User: A phenylalanine on one of this target's helices offers its ring to a binder. The protein is an RrF2 family transcriptional regulator from Gemmatimonas sp., and I have a 70-residue minibinder designed against it.

Target sequence: MDTRFATAIHILVLLHTERRGLASEVIARSVQSNPTRVRALLAQLGAAGMTTGVRGRQGGTFLNRALDTMSLRDVYHAIYDEPVLLPMHEPDPHCPVGRQVPLALFAPFHMAECVLETSLSETTVAEVAAAVAGANTRERERERERERERERERERERERERERAHRQRR

Starting binder: MSAREQAEEDYEFLKEQALRVTERLLRELERRGASRERYEREKEIREDFHRRGMKYEGKQLMRLAERLEE

How do they meet?

Reply: That ring is target F106. The binder's two helices cover it and the nearby H110, M111 and C114, with salt bridges around the edges. All structures and binding effects here are model predictions, and experiments might show otherwise.

User: Each mutation goes into the best binder design so far. Is complex formation favoured or disfavoured by E42→S?

Reply: Disfavoured, in the prediction. E42, on the second helix, hydrogen-bonds to target T118 and S121. Serine may be too short to reach them, and the mutant has no reliable placement.

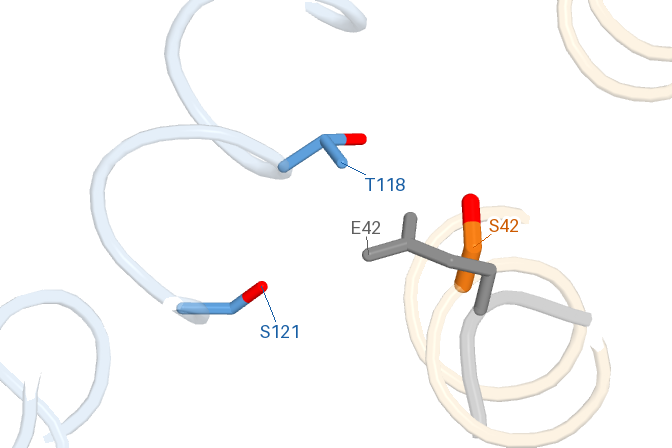
E42→S beside target T118 and S121, with the old side chain gray, the new one orange and target residues blue. These views use one predicted model apiece and draw its polar contacts as dashes; only those that persist from model to model count as bonds in the text.

User: Would R52→N be a step backward?

Reply: Yes, predicted binding worsens greatly. Although close to the like charge of target R73, R52 lies against target H77 and hydrogen-bonds to it. With asparagine the binding mode becomes uncertain, suggesting that arginine's reach outweighs any repulsion.

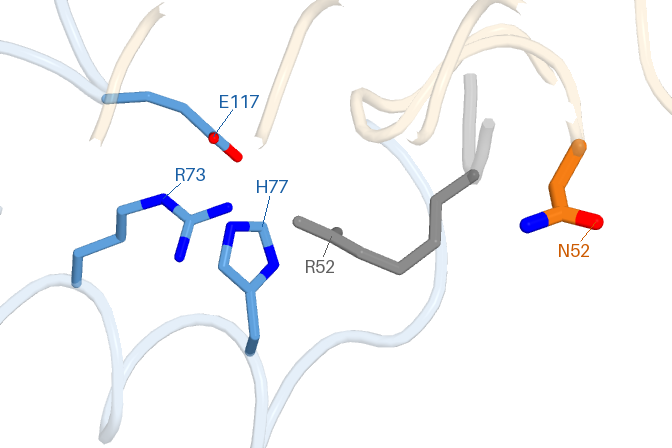
R52→N, laid onto the earlier pose, with target R73, H77 and E117.

User: Does the L64→F mutant bind less well?

Reply: No, it is predicted to bind about as well. L64, late in the second helix, rests on target P93. Phenylalanine also reaches target R99, to no evident benefit, so leucine stays.

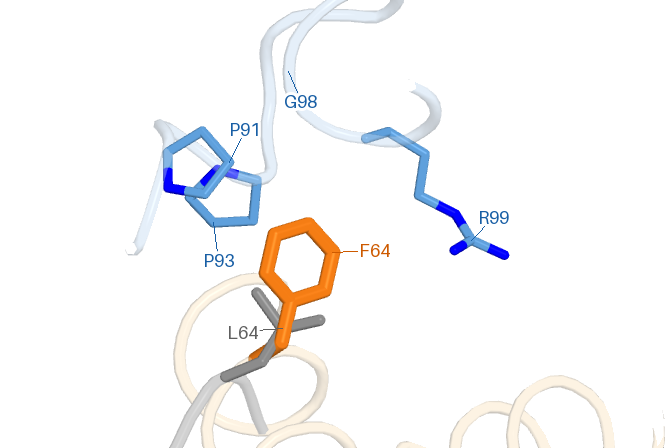
L64→F near target P91, P93 and R99.

User: Does D10→S favour or disfavour the complex?

Reply: It disfavours it in the model. D10, on the first helix, forms a salt bridge with target R99 and touches target L103. Serine lacks the charge, which may explain why the mutant finds no dependable pose.

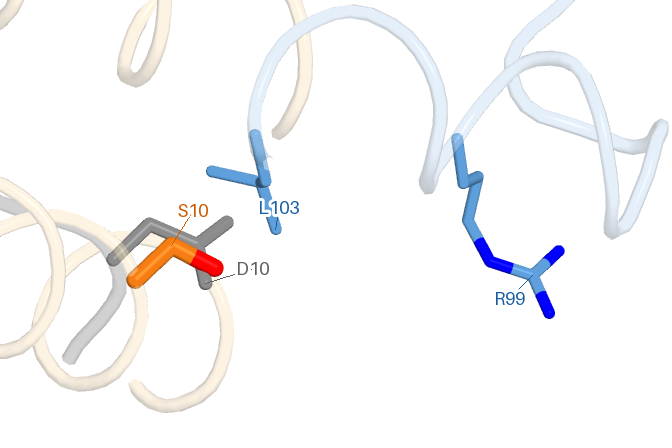
D10→S with target R99 and L103.

User: Is Q17→L a step backward?

Reply: Yes, computed binding worsens. Q17 lies against target F106 and A107. Leucine might seem suited to these nonpolar partners, yet the docking becomes doubtful. Its branched shape may fit less well, though the contacts don't settle that.

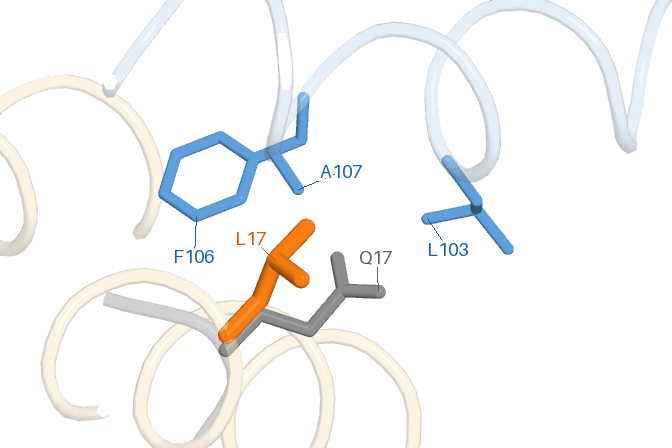
Q17→L, laid onto the earlier pose, with target L103, F106 and A107.

User: Does a mutant with both L14→Y and R46→E bind less well?

Reply: Yes, far less well by prediction. L14 nestles against target L103 and F106, while R46 hydrogen-bonds to target T118 and the backbone of C114. The mutant cannot be placed with confidence. Tyrosine could crowd the first site, and glutamate cannot donate those bonds, but either change might be responsible.

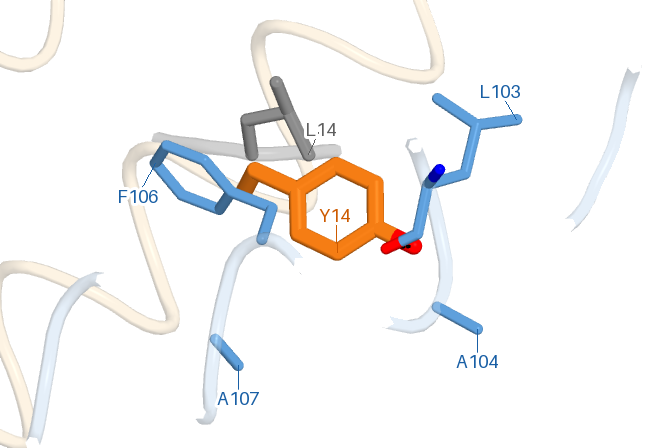
The L14→Y half of the pair, with target L103, F106 and A107.

User: Is complex formation helped or hindered by A18→G?

Reply: Strongly hindered, the model suggests. The methyl group of A18 sits against target F106 and H110. Glycine removes it and tends to loosen helices, and either effect could explain why no convincing pose emerges.

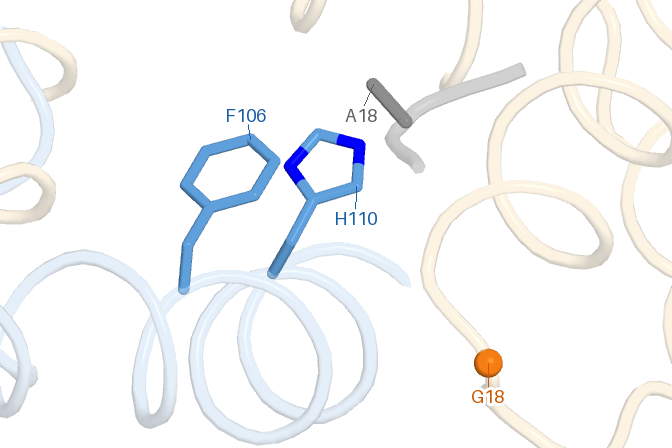
A18→G, laid onto the earlier pose, with target F106 and H110.

User: Would R63→P set the binder back?

Reply: Yes, binding is expected to weaken. R63 forms a salt bridge with E90 in a target loop. Proline gives up that charge and probably distorts the second helix, and the complex is left poorly defined.

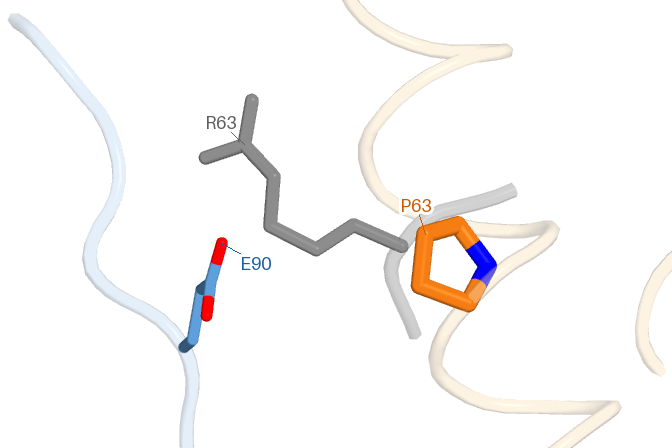
R63→P with target E90.

User: Does the F13→L mutant bind less well?

Reply: Yes, less well in the prediction, with no trustworthy pose. F13, on the first helix, only grazes target L103, so its contacts don't explain the loss. The starting sequence remains the best design so far.

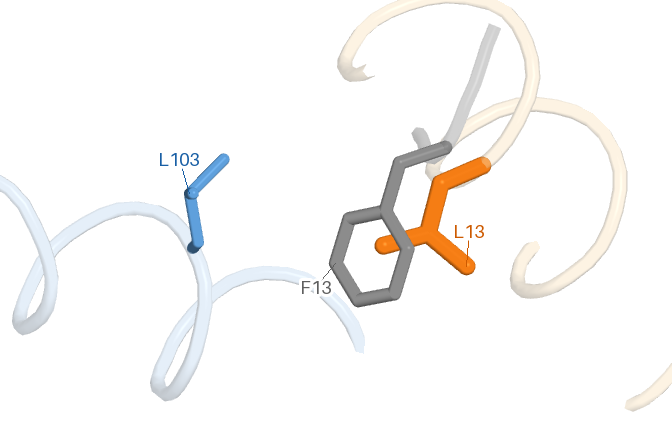
F13→L with target L103.

User: Is the complex favoured or disfavoured by G53→N?

Reply: Favoured, according to the model. G53, in the middle of the second helix, has no lasting contact with the target. Asparagine leans on target H110 and hydrogen-bonds to it. That seems to outweigh losing the Q17 contact with target A107 and the hydrogen bonds from E42 to target T118 and from R46 to target C114. N53 is carried forward.

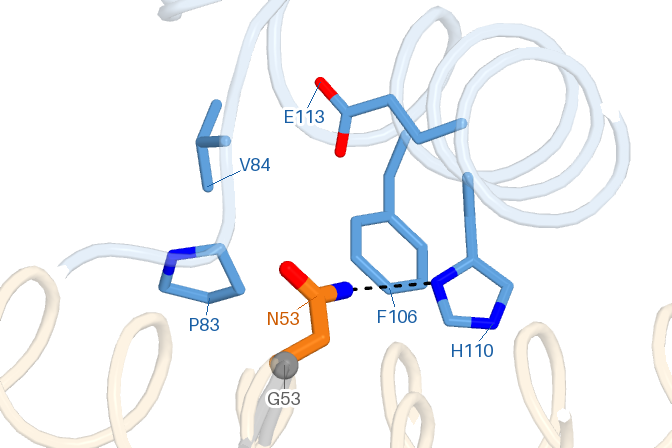
G53→N with target P83, F106, H110 and E113.

User: With N53 in place, would L64→F be a step backward?

Reply: No, the prediction is more like standing still. L64 now only brushes target P93, whereas phenylalanine covers target P91, P93 and R99. Binder M54 and R67 gain contacts too, while Q6 leaves target R99. More contact again brings no clear gain, and the mutation is not kept.

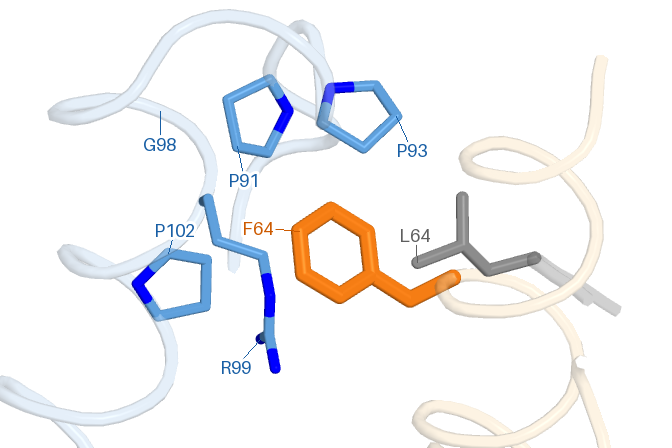
L64→F with target P91, P93, R99 and P102.

User: Does the L64→Q mutant bind less well than the best design so far?

Reply: No, it is predicted to bind better. Leucine's faint touch on target P93 gives way to glutamine lying against target E90. A polar side chain plausibly suits this charged loop better than leucine or phenylalanine does. Q64 joins N53.

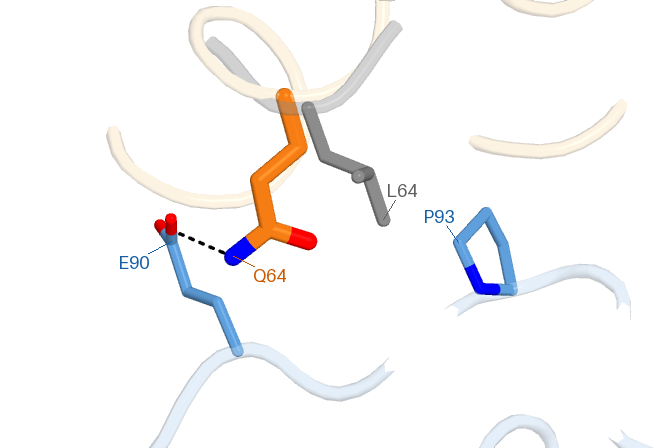
L64→Q with target E90 and P93.

User: Do R46→Y and F49→S together favour or disfavour the complex?

Reply: They favour it in the model. R46 rests on target C114 and T118, and tyrosine keeps only C114. F49 spreads across target P83, H110, E113, C114 and E117, whereas serine scarcely reaches the surface. Binder I45 gains target E117 and M54 gains target F106, while some other contacts go, including the R52 hydrogen bond to target H77. The contacts don't readily explain the gain, and this mutant alone cannot assign the credit. Both mutations are kept.

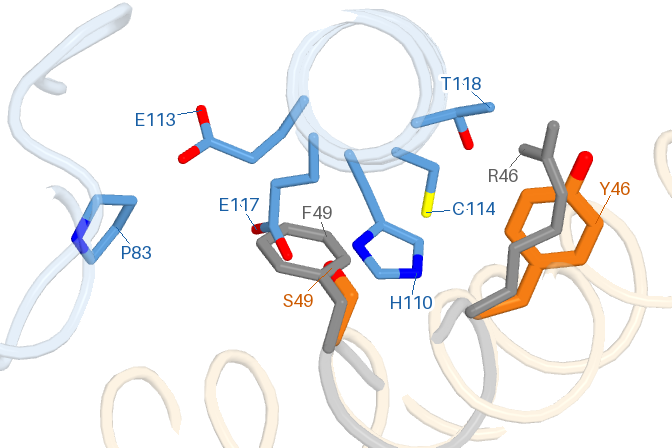
R46→Y and F49→S with target P83, H110, C114, E117 and T118.

User: Would R52→N with Y56→R be a step backward?

Reply: Yes, modelled binding worsens. N52 almost loses touch with target H77. R56 replaces the tyrosine's packing on target E82 and P83 with a hydrogen bond to the P83 backbone. New contacts, including a salt bridge from binder K59 to target E82, don't compensate. The earlier R52→N result makes that mutation a suspect, but Y56→R may contribute.

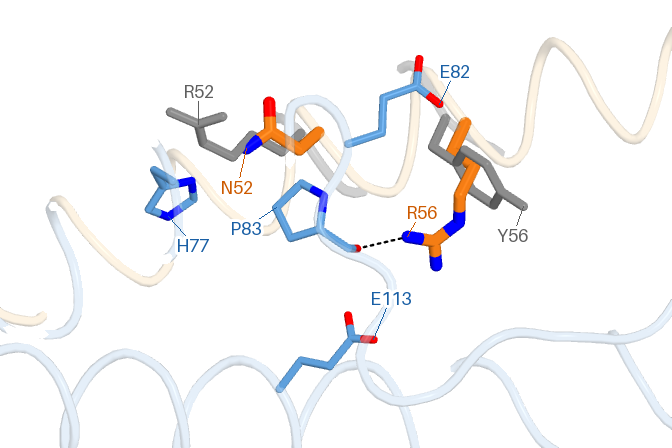
R52→N and Y56→R with target H77, E82 and P83.

User: Does the A3→P mutant bind less well?

Reply: No, about as well in the prediction. Neither residue holds a contact with the target, and proline is often tolerated at the start of a helix. A3 stays.

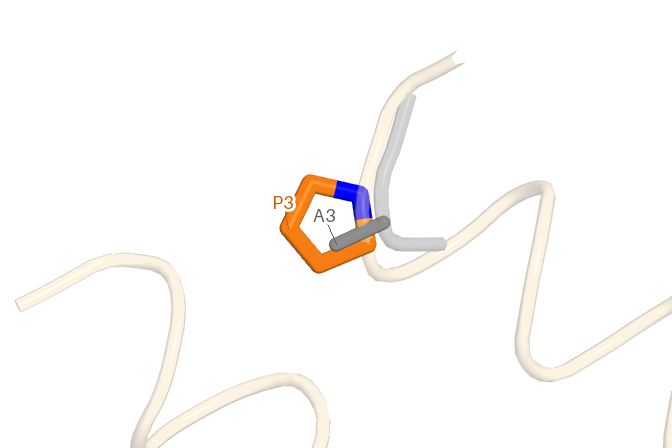
A3→P, with no target residue close enough to be drawn.

User: Is complex formation favoured or disfavoured by R52→E with N53→L?

Reply: Heavily disfavoured, as modelled. Glutamate could in principle pair with target R73, but it makes no stable contact, and the packing on target H77 goes. L53 touches target F106 and H110 but cannot make asparagine's hydrogen bond, and binder M54 leaves F106. Both mutations remove seemingly useful interactions, so the blame cannot be divided.

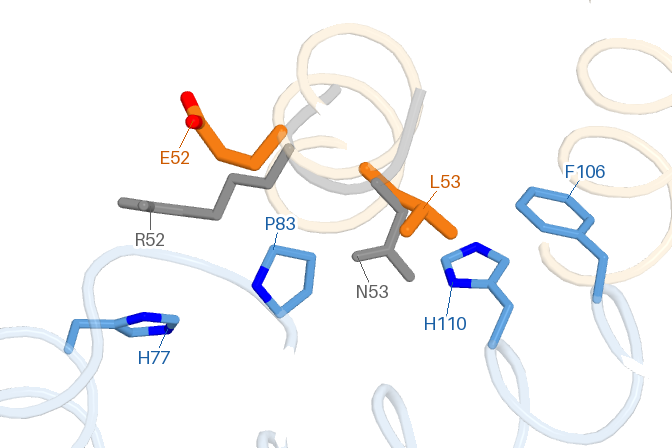
R52→E and N53→L with target H77, F106 and H110.

User: Would Y46→N be a step backward?

Reply: Yes, predicted binding weakens. Both side chains touch target C114, but the small amide probably covers it less well than the ring. The distant salt bridge from binder R67 to target E90 also disappears. Y46 stays.

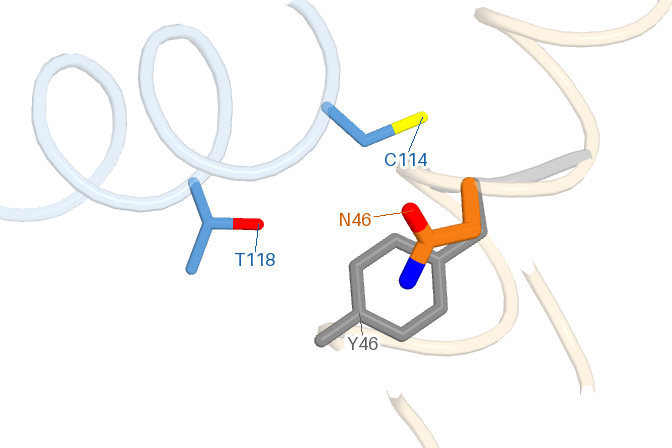
Y46→N with target C114 and T118.

User: Does the reversion S49→F bind less well?

Reply: No, its computed binding is about the same. Phenylalanine regains the broad contact from target P83 to E117, and binder A18, I45 and Y46 add contacts while M54 loses target F106. The ring therefore looks dispensable here, which points to Y46 as the likelier source of the pair's gain. S49 stays.

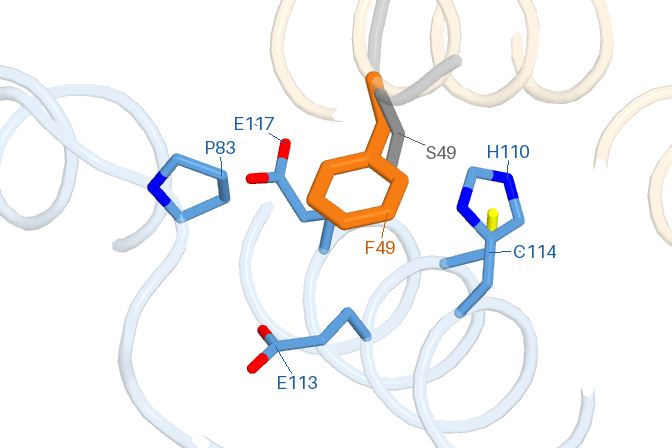
S49→F with target P83, H110, E113, C114 and E117.

User: Is the complex favoured or disfavoured by R24→K?

Reply: Neither; predicted formation is essentially unaffected. On the first helix, both residues lie against target M111, presumably through the hydrocarbon stretch they share. R24 stays.

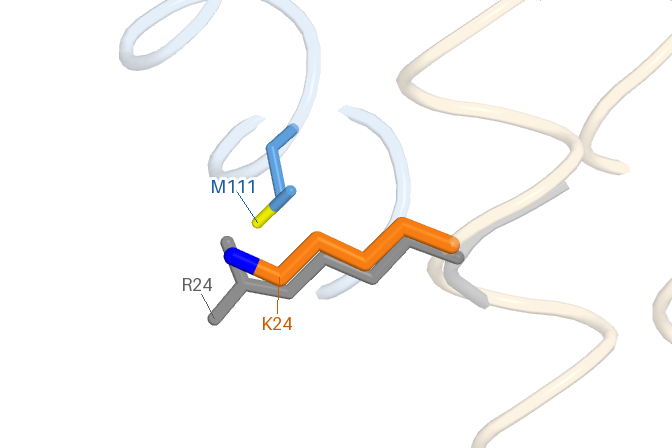
R24→K with target M111.

User: Which design comes out best overall?

Reply: The one carrying R46→Y, F49→S, G53→N and L64→Q. It is predicted to bind far better than the start, with a confidently modelled interface.

Final binder: MSAREQAEEDYEFLKEQALRVTERLLRELERRGASRERYEREKEIYEDSHRRNMKYEGKQLMRQAERLEE

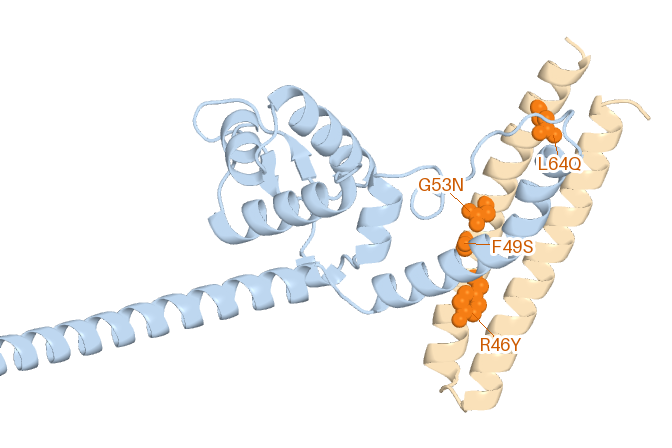
The whole final complex, with the target pale blue, the binder pale orange and side chains that differ from the start as orange spheres.

User: What does this target want from a binder?

Reply: The predictions favour close packing along the target helix bearing L103, F106, H110, M111 and C114. The binder's first helix supplies L14, Q17, A18, V21 and L25, with alanine preferred to glycine at 18 and glutamine to leucine at 17. From the second helix, they favour an aromatic ring at 46 against target C114 and a side chain at 53 that can hydrogen-bond to target H110, as asparagine does.

Around that centre, they favour an acid at binder position 10 for target R99, arginine at 52 for target H77, and arginine at 63 facing target E90. Polar glutamine is preferred at 64, although its E90 contact is not a steady feature of the final model. Binder R38, D48 and R67 add salt bridges whose worth is untested, while positions 3, 24 and 49 tolerate the alternatives tried.

The predictions argue against shortening binder D10, F13, E42, Y46 or R52, and against glycine or proline in place of helical contact residues. They also give no reason to add bulk merely for contact, since phenylalanine at 49 or 64 touches more of the target without improving predicted binding.